The target is an MmcQ/YjbR family DNA-binding protein from Rathayibacter: MDSDELARVLGEFPGAEAEFPFGPQTRVWKVGSRIFALEMERHGRPVVSVKALPENVVHLVAGVAGIEPGYHLNKRHWVTVDTGGLVEDGLVVELVTESHAIVVAKLPRRLRLALDGTSNGSFNDERGSGGVAG

The starting design is an 88-residue minibinder: GLLMTAKEFIEKLRKVEEKHPELFKEYRKVLRAVKKAEDSPEGDEIRLKNMALKIEVQDVAGAENPELAGQSVDDLQKAMDEILEEEQ

A model of the two together, with the target as the first chain:
Amino acid sequence: MDSDELARVLGEFPGAEAEFPFGPQTRVWKVGSRIFALEMERHGRPVVSVKALPENVVHLVAGVAGIEPGYHLNKRHWVTVDTGGLVEDGLVVELVTESHAIVVAKLPRRLRLALDGTSNGSFNDERGSGGVAG
Amino acid sequence: GLLMTAKEFIEKLRKVEEKHPELFKEYRKVLRAVKKAEDSPEGDEIRLKNMALKIEVQDVAGAENPELAGQSVDDLQKAMDEILEEEQ
């Protein structure tokens, strides 16, 4: 999957913001002060680390070439996914989508409702600010 | 944004540490290592491990005390740096 295309997909999730905490080689995606995706390079290949349900982690790592236990991350809850062509683009999109949903579900209720695109009041919430609860 | 004072945040984190001592022991070790890490691939590995531990500590803290669930990984880093400095 093209790196710019993946970044566009990640940036379209509600409340998603990107940072480069270690320079341009590592891009970190946050929602509501929590990280849901880390883009980096491993062994000369582009990868993305994402959260998954523990049962899905087991099946993905065992069953999909290009998916490994989360690099440096809690290996019960994270996988590292090749984005350079070993993993089908549709599966990459599904996995980043699920990671955003898992992380949003752990946010405090107020933040979750403000960021959740399925809430009628929070989609273009209280004057579009999204960041100030005060 | 910190929703509480820095001292209040640190006090609550110490209570979380009491229930998760091995996690915080590892985090303290990595925090010391990251302060010495060079701008290099090896240093990037240490910085990534520090980020990974911040994610896990944030999850654990929010589960133990809902008041901590809104704290950022950056606020957590700052609080742990102060704890580590006070223990010198």

The binder lays its third helix across a largely hydrophobic patch formed by target Phe22, Ile35, Met40, Leu73 and Trp78. At one end, binder Glu45 hydrogen-bonds to target Tyr71 and His72. At the other, binder Asp59 forms salt bridges with target Arg34 and Lys51.

Each effect rests on a model's assessment of the interface, so structures and outcomes alike are computed, not measured. Every replacement is made in the binder, on the running best, which begins as the starting design.

## Trial 1: Gln58 and Asp59

With lysine in place of Gln58 and serine in place of Asp59, the predicted grip loosens. Gln58 hydrogen-bonds to the backbone of target Ser33, beside the Asp59 salt bridges. The variant cannot be placed reliably, but removing an acid and adding a positive charge plausibly suits this basic patch poorly.

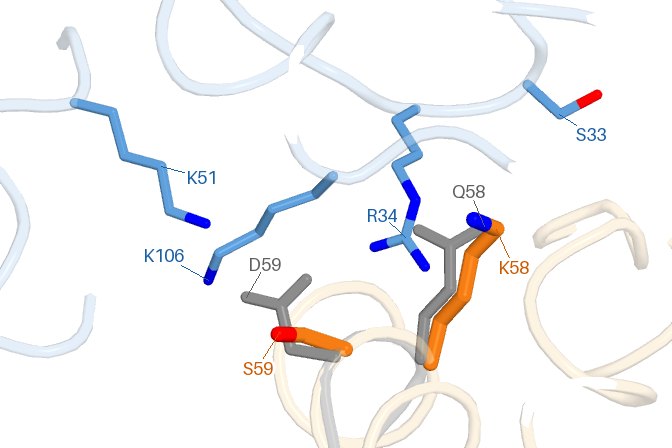
Lysine and serine in place of Gln58 and Asp59, overlaid on the earlier pose near target Ser33, Arg34 and Lys51, with old side chains gray, new ones orange and target residues blue. Throughout, dashed lines are the polar contacts of just the one model drawn; the text counts only contacts that most of the models share.

## Trial 2: Glu45 and Asp59

Isoleucine in place of Glu45 and glutamine in place of Asp59 bring a large loss in predicted complex formation. No dependable pose emerges. Isoleucine cannot supply the hydrogen bonds to target Tyr71 and His72, and glutamine cannot form salt bridges, so either may contribute.

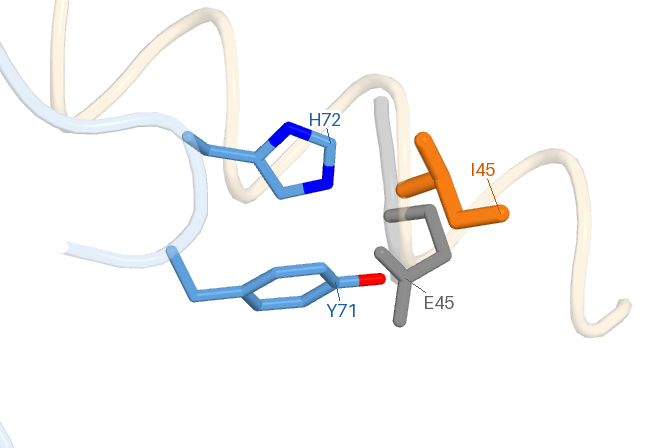
Isoleucine in place of Glu45, overlaid on the earlier pose beside target Tyr71 and His72.

## Trial 3: Arg47 and Glu56

Per the model, binding moves downward with lysine in place of Arg47 and asparagine in place of Glu56. Arg47 lies against target Phe22, while Glu56 only grazes target Asn74. Lysine may cover the ring less well than arginine's flat end, though the variant's placement is uncertain.

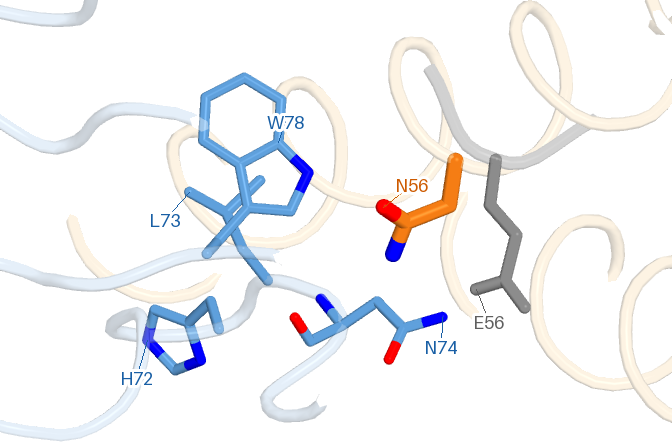
Asparagine in place of Glu56, near target His72, Leu73, Asn74 and Trp78.

## Trial 4: Ala52 and Gln58

Against the running best, the variant with leucine in place of Ala52 and asparagine in place of Gln58 is predicted to bind far more weakly. Ala52 nestles against target His72 and Leu73, where leucine may not fit, and the shorter asparagine may miss target Ser33. No trustworthy structure supports either explanation.

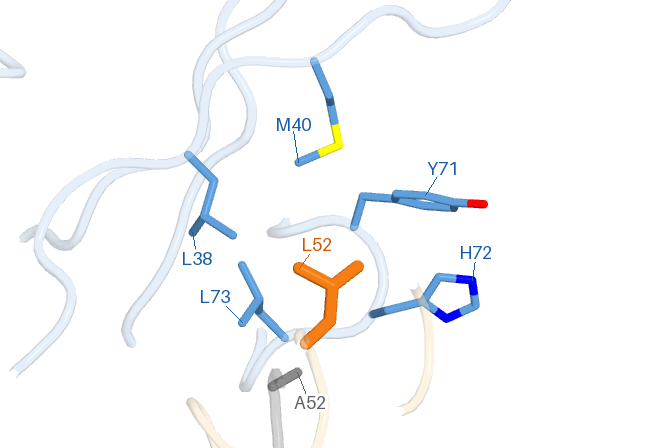
Leucine in place of Ala52, near target Tyr71, His72 and Leu73.

## Trial 5: Leu48 and Ile55

For isoleucine in place of Leu48 and leucine in place of Ile55, the computed call is greatly weakened binding. Leu48 rests on target Met40, Tyr71 and His72, and Ile55 on target Ile35 and Trp78. The new contacts are unresolved, but both replacements preserve size and hydrophobicity, suggesting that shape matters.

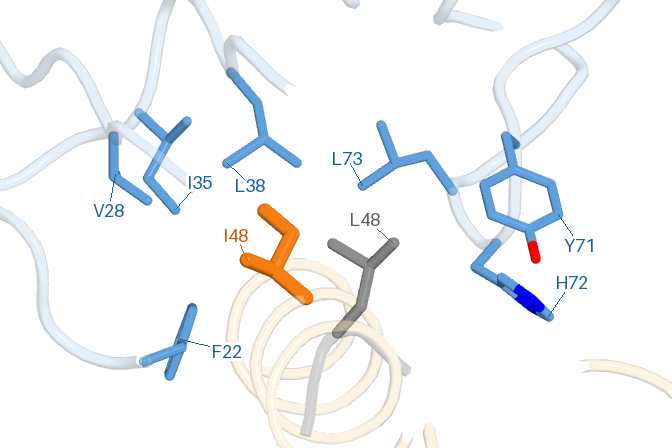
Isoleucine in place of Leu48, near target Phe22, Leu38, Tyr71 and His72.

## Trial 6: Glu45 and Asp74

With tryptophan in place of both Glu45 and Asp74, the modelled grip loosens sharply. The variant finds no convincing pose. Any relief from removing Asp74 near the like-charged target Glu19 seems outweighed by the added bulk or the loss of Glu45's hydrogen bonds.

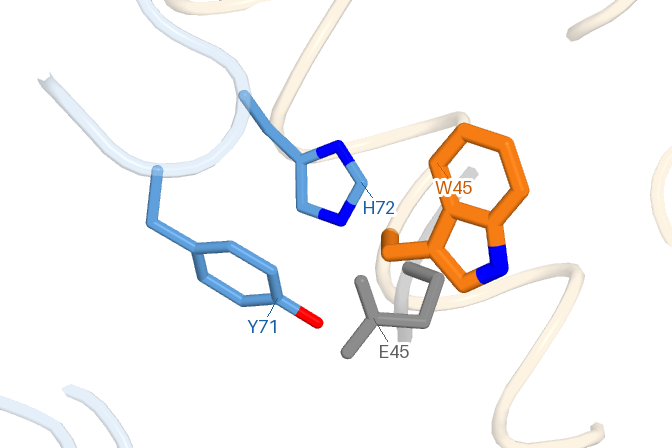
Tryptophan in place of Glu45, beside target Tyr71 and His72.

## Trial 7: Ile55

Leucine in place of Ile55, alone, causes a large loss in predicted complex formation. The binder's position becomes uncertain. Isoleucine's branch near the backbone probably fits target Ile35 and Trp78 in a way leucine cannot copy. This replacement could account for trial 5 by itself.

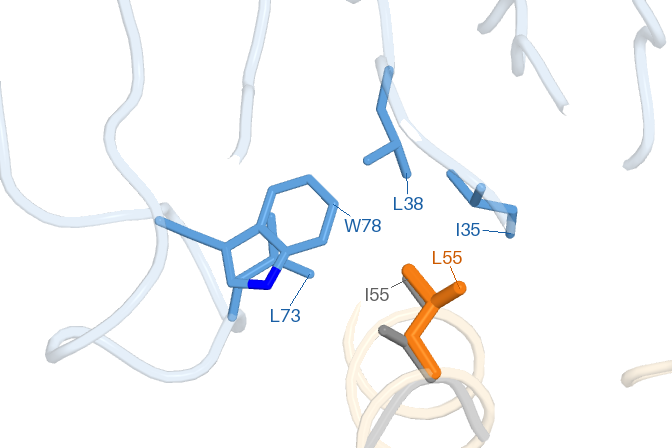
Leucine in place of Ile55, overlaid on the earlier pose near target Ile35, Leu38, Leu73 and Trp78.

## Trial 8: Pro66

Per the model, binding moves far upward with glutamate in place of Pro66. Neither residue holds a steady target contact from this loop, so contacts do not explain the gain. Releasing proline's backbone constraint may help the loop settle. This variant becomes the running best.

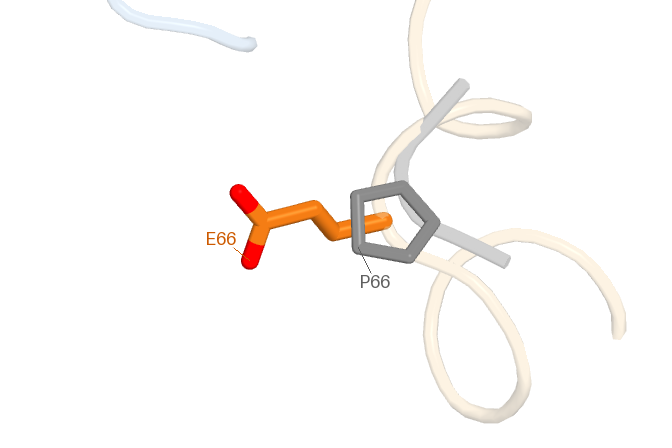
Glutamate in place of Pro66, with no target residue near enough to draw.

## Trial 9: Ala69

The variant with serine in place of Ala69 and the running best are predicted to bind about equally. Serine keeps the contact with target Pro108 but loses a backbone hydrogen bond to target Arg34, suggesting that bond is dispensable. Ala69 stays.

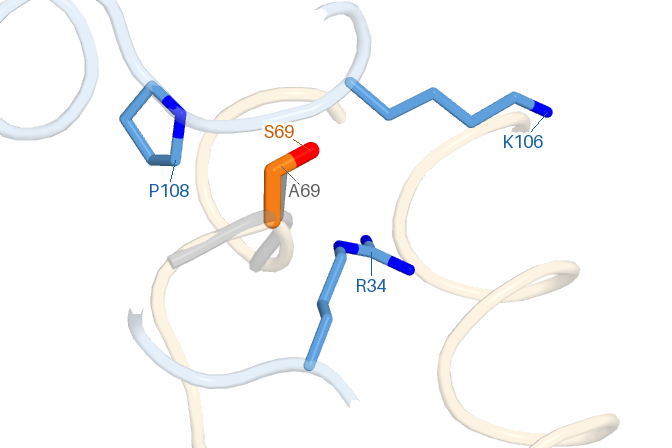
Serine in place of Ala69, near target Arg34, Lys106 and Pro108.

## Trial 10: Glu56 and Val73

For tyrosine in place of Glu56 and threonine in place of Val73, the prediction is much weaker binding. In the running best, Glu56 hydrogen-bonds to target Asn74 and Val73 touches target Ile35. A bulky ring could disrupt the former and a hydroxyl the latter, but the new arrangement is unclear.

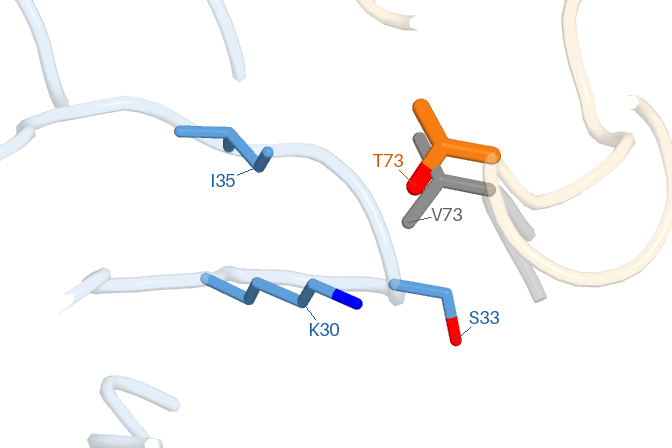
Threonine in place of Val73, near target Lys30, Ser33 and Ile35.

## Trial 11: Leu2 and Ala69

With aspartate in place of both Leu2 and Ala69, the predicted grip loosens. Asp69 gains a salt bridge to target Arg34 but gives up the backbone hydrogen bond and the packing against target Pro108. Position 2 makes no lasting target contact either way, though an effect on the binder's fold remains possible.

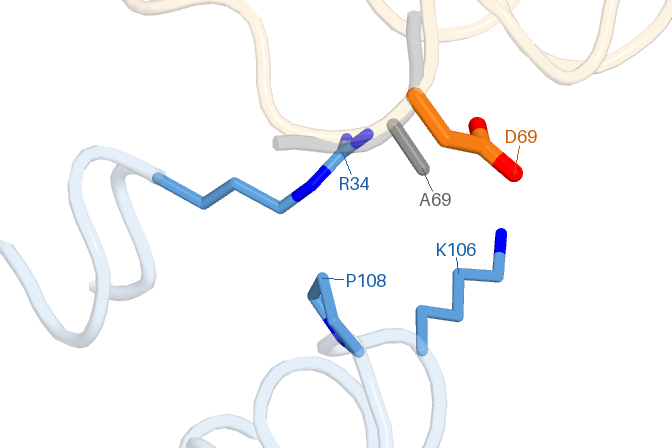
Aspartate in place of Ala69, near target Arg34, Lys106 and Pro108.

## Trial 12: Gly62 and Gln71

Alanine in place of both Gly62 and Gln71 gives a gain in predicted complex formation. Before and after, these positions only brush target Arg34 and Ser33, respectively, so contacts offer no explanation. Alanine may steady the third helix better than glycine. Both replacements carry forward.

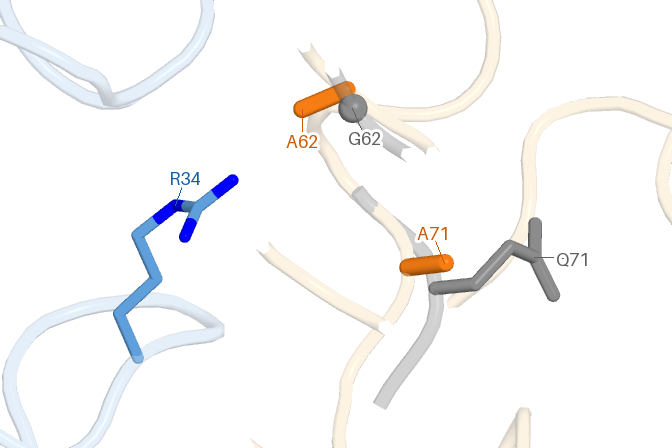
Alanine in place of Gly62 and Gln71, with target Arg34.

## Trial 13: Ala52 and Ile55

Per the model, binding moves steeply downward with lysine in place of Ala52 and aspartate in place of Ile55. The binder sits differently: Lys52 meets target Phe22 instead of His72 and Leu73, while Asp55 hydrogen-bonds to target Tyr71 and His72. Packing against target Ile35, Leu38 and Trp78 is lost at position 55, plausibly because burying charge there is costly.

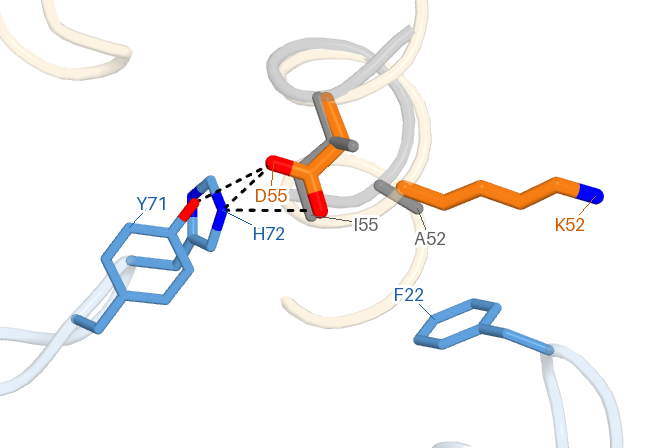
Lysine and aspartate in place of Ala52 and Ile55, near target Phe22, Tyr71 and His72, with the old binder overlaid on the new pose.

## Trial 14: Arg47 and Ala69

Against the running best, the variant with threonine in place of Arg47 and lysine in place of Ala69 is predicted to bind more weakly. In an altered pose, position 47 moves from target Phe22 to Leu73, and position 69 leaves target Pro108. Either original contact may help orient the binder.

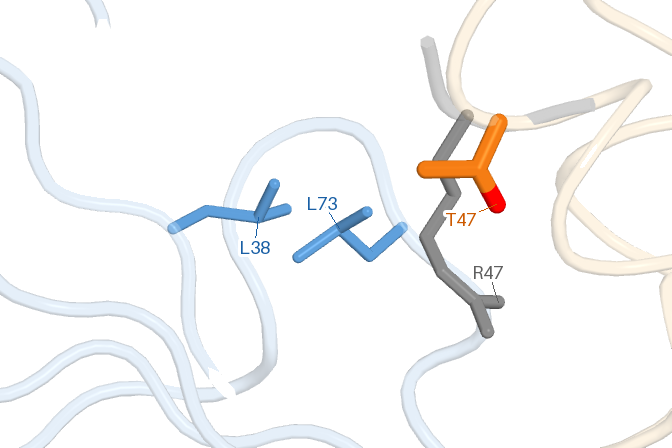
Threonine in place of Arg47, near target Leu38 and Leu73, with the old binder overlaid on the new pose.

## Trial 15: Leu48

For phenylalanine in place of Leu48, the computed call is weakened binding. The ring keeps leucine's contacts with target Phe22, Met40, Tyr71 and His72 and adds Leu38, while binder Glu45 gains packing against target His72. These added contacts do not explain the loss, though the ring may crowd this pose.

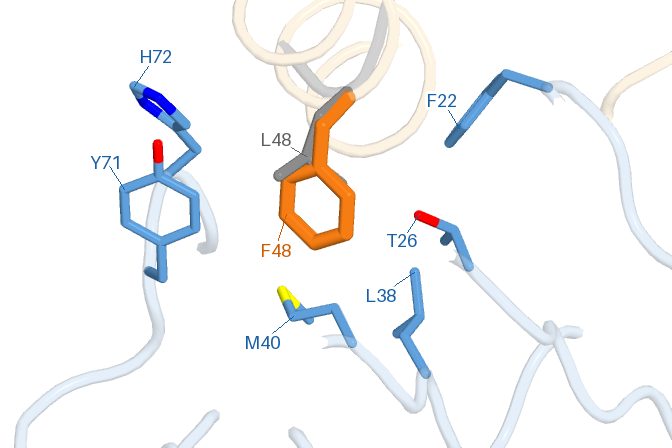
Phenylalanine in place of Leu48, among target Phe22, Leu38, Met40, Tyr71 and His72.

## Trial 16: Gly70

With serine in place of Gly70, the modelled grip loosens. Both residues merely skim target Ser33 and Pro108. With contacts unchanged, the cause may be a loop shape that glycine adopts more easily.

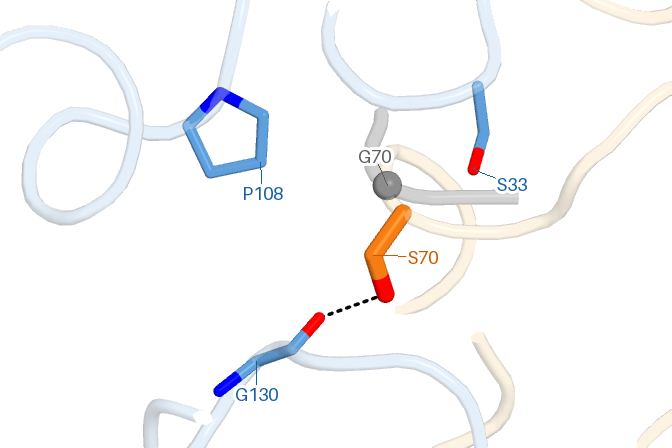
Serine in place of Gly70, near target Ser33 and Pro108.

## Trial 17: Ile55 and Asp74

Tyrosine in place of both Ile55 and Asp74 brings a large loss in predicted complex formation. The model cannot settle on a placement. Tyrosine is probably too big for Ile55's niche among target Ile35, Leu38 and Trp78, though the replacement near target Glu19 may also contribute.

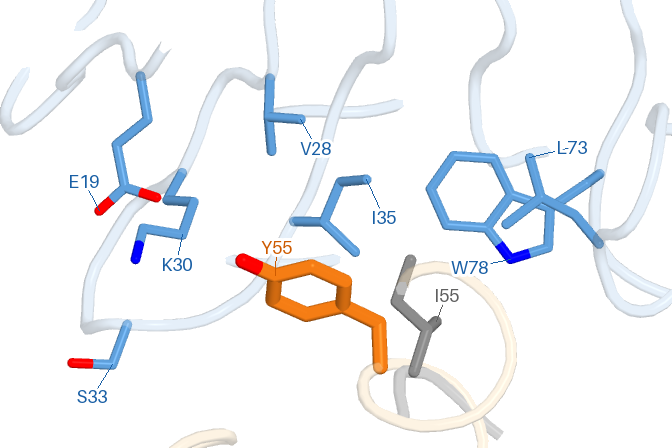
Tyrosine in place of Ile55, near target Ile35, Leu73 and Trp78.

## Trial 18: Leu48 and Lys54

Per the model, binding moves upward with phenylalanine in place of Leu48 and isoleucine in place of Lys54. Lys54 has no steady partner, whereas Ile54 lies against target Phe22. Phe48 leaves that ring but keeps target Met40, Tyr71 and His72. The pose shifts: binder Glu45 loses its hydrogen bonds, binder Asp44 meets target Gly23 and Pro24, and binder Arg47 hydrogen-bonds to the backbone of target Pro21.

Comparison with trial 15 credits Ile54 with the turnaround, although it is untested without Phe48. Both replacements join the running best.

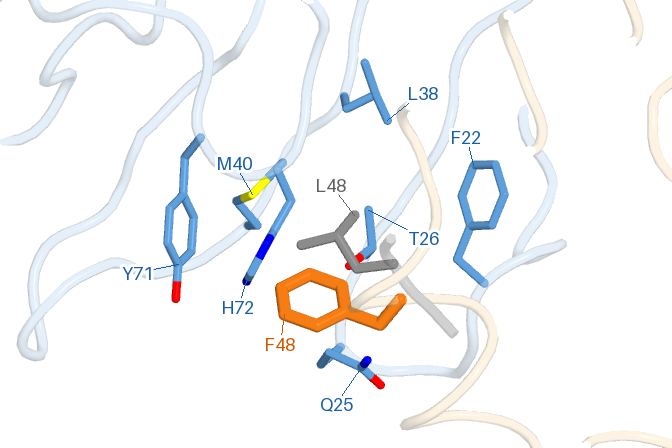
Phenylalanine in place of Leu48, with target Phe22, Met40, Tyr71 and His72.

## Trial 19: Val73

Against the running best, the variant with tryptophan in place of Val73 is predicted to bind more weakly. Position 73 trades target Pro21 for Phe22 and Ile35. Other contacts form, but binder Asp44 leaves target Gly23 and Pro24, and binder Arg47 loses its bond to target Pro21. The large ring seems to disturb the fit along this target loop.

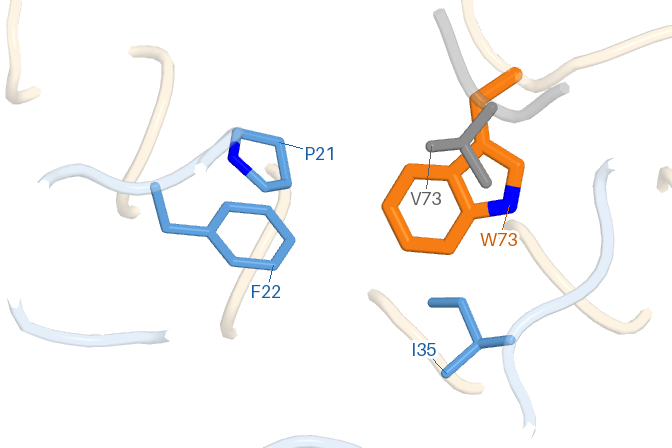
Tryptophan in place of Val73, near target Pro21, Phe22 and Ile35.

## The overall best

The trial 18 variant ranks highest and is predicted to bind far better than the start. It carries Phe48, Ile54, Ala62, Glu66 and Ala71.

Its sequence is: GLLMTAKEFIEKLRKVEEKHPELFKEYRKVLRAVKKAEDSPEGDEIRFKNMALIIEVQDVAAAENEELAGASVDDLQKAMDEILEEEQ

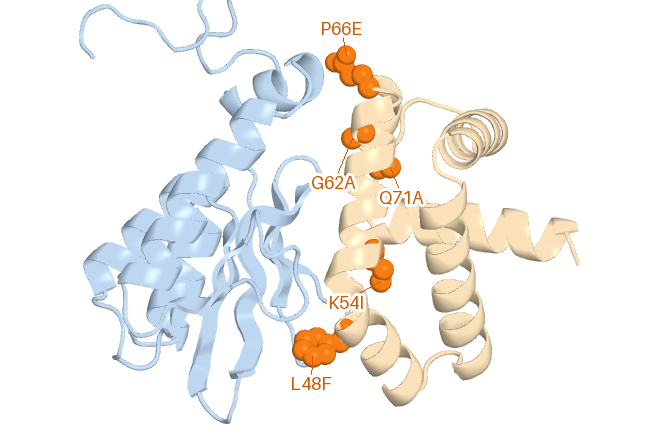
The final complex, with the target pale blue, the binder pale orange and side chains that differ from the start as orange spheres.

## What this target wants

The predictions favor a helix with a closely fitted hydrophobic face. Binder position 55 calls for isoleucine against target Ile35, with even leucine disfavored. Binder Arg47, Met51 and Ile54 gather around target Phe22, and a small Ala52 sits against target His72 and Leu73. Position 48 covers target Met40, Tyr71 and His72 with leucine, or with phenylalanine when Ile54 accompanies it.

At the polar edge, the favored designs keep binder Gln58 for the backbone of target Ser33 and binder Asp59 for target Arg34. Nearby in the binder, they favor the Ala62 and Ala71 pair, a small residue at 69, Gly70, and Glu66, which touches target Pro108 in the final complex.

The predictions discourage tryptophan at binder position 73. On the weaker evidence of paired replacements, they also discourage charge or bulk at 52 and 55, charge at 69, and loss of the acid at 59.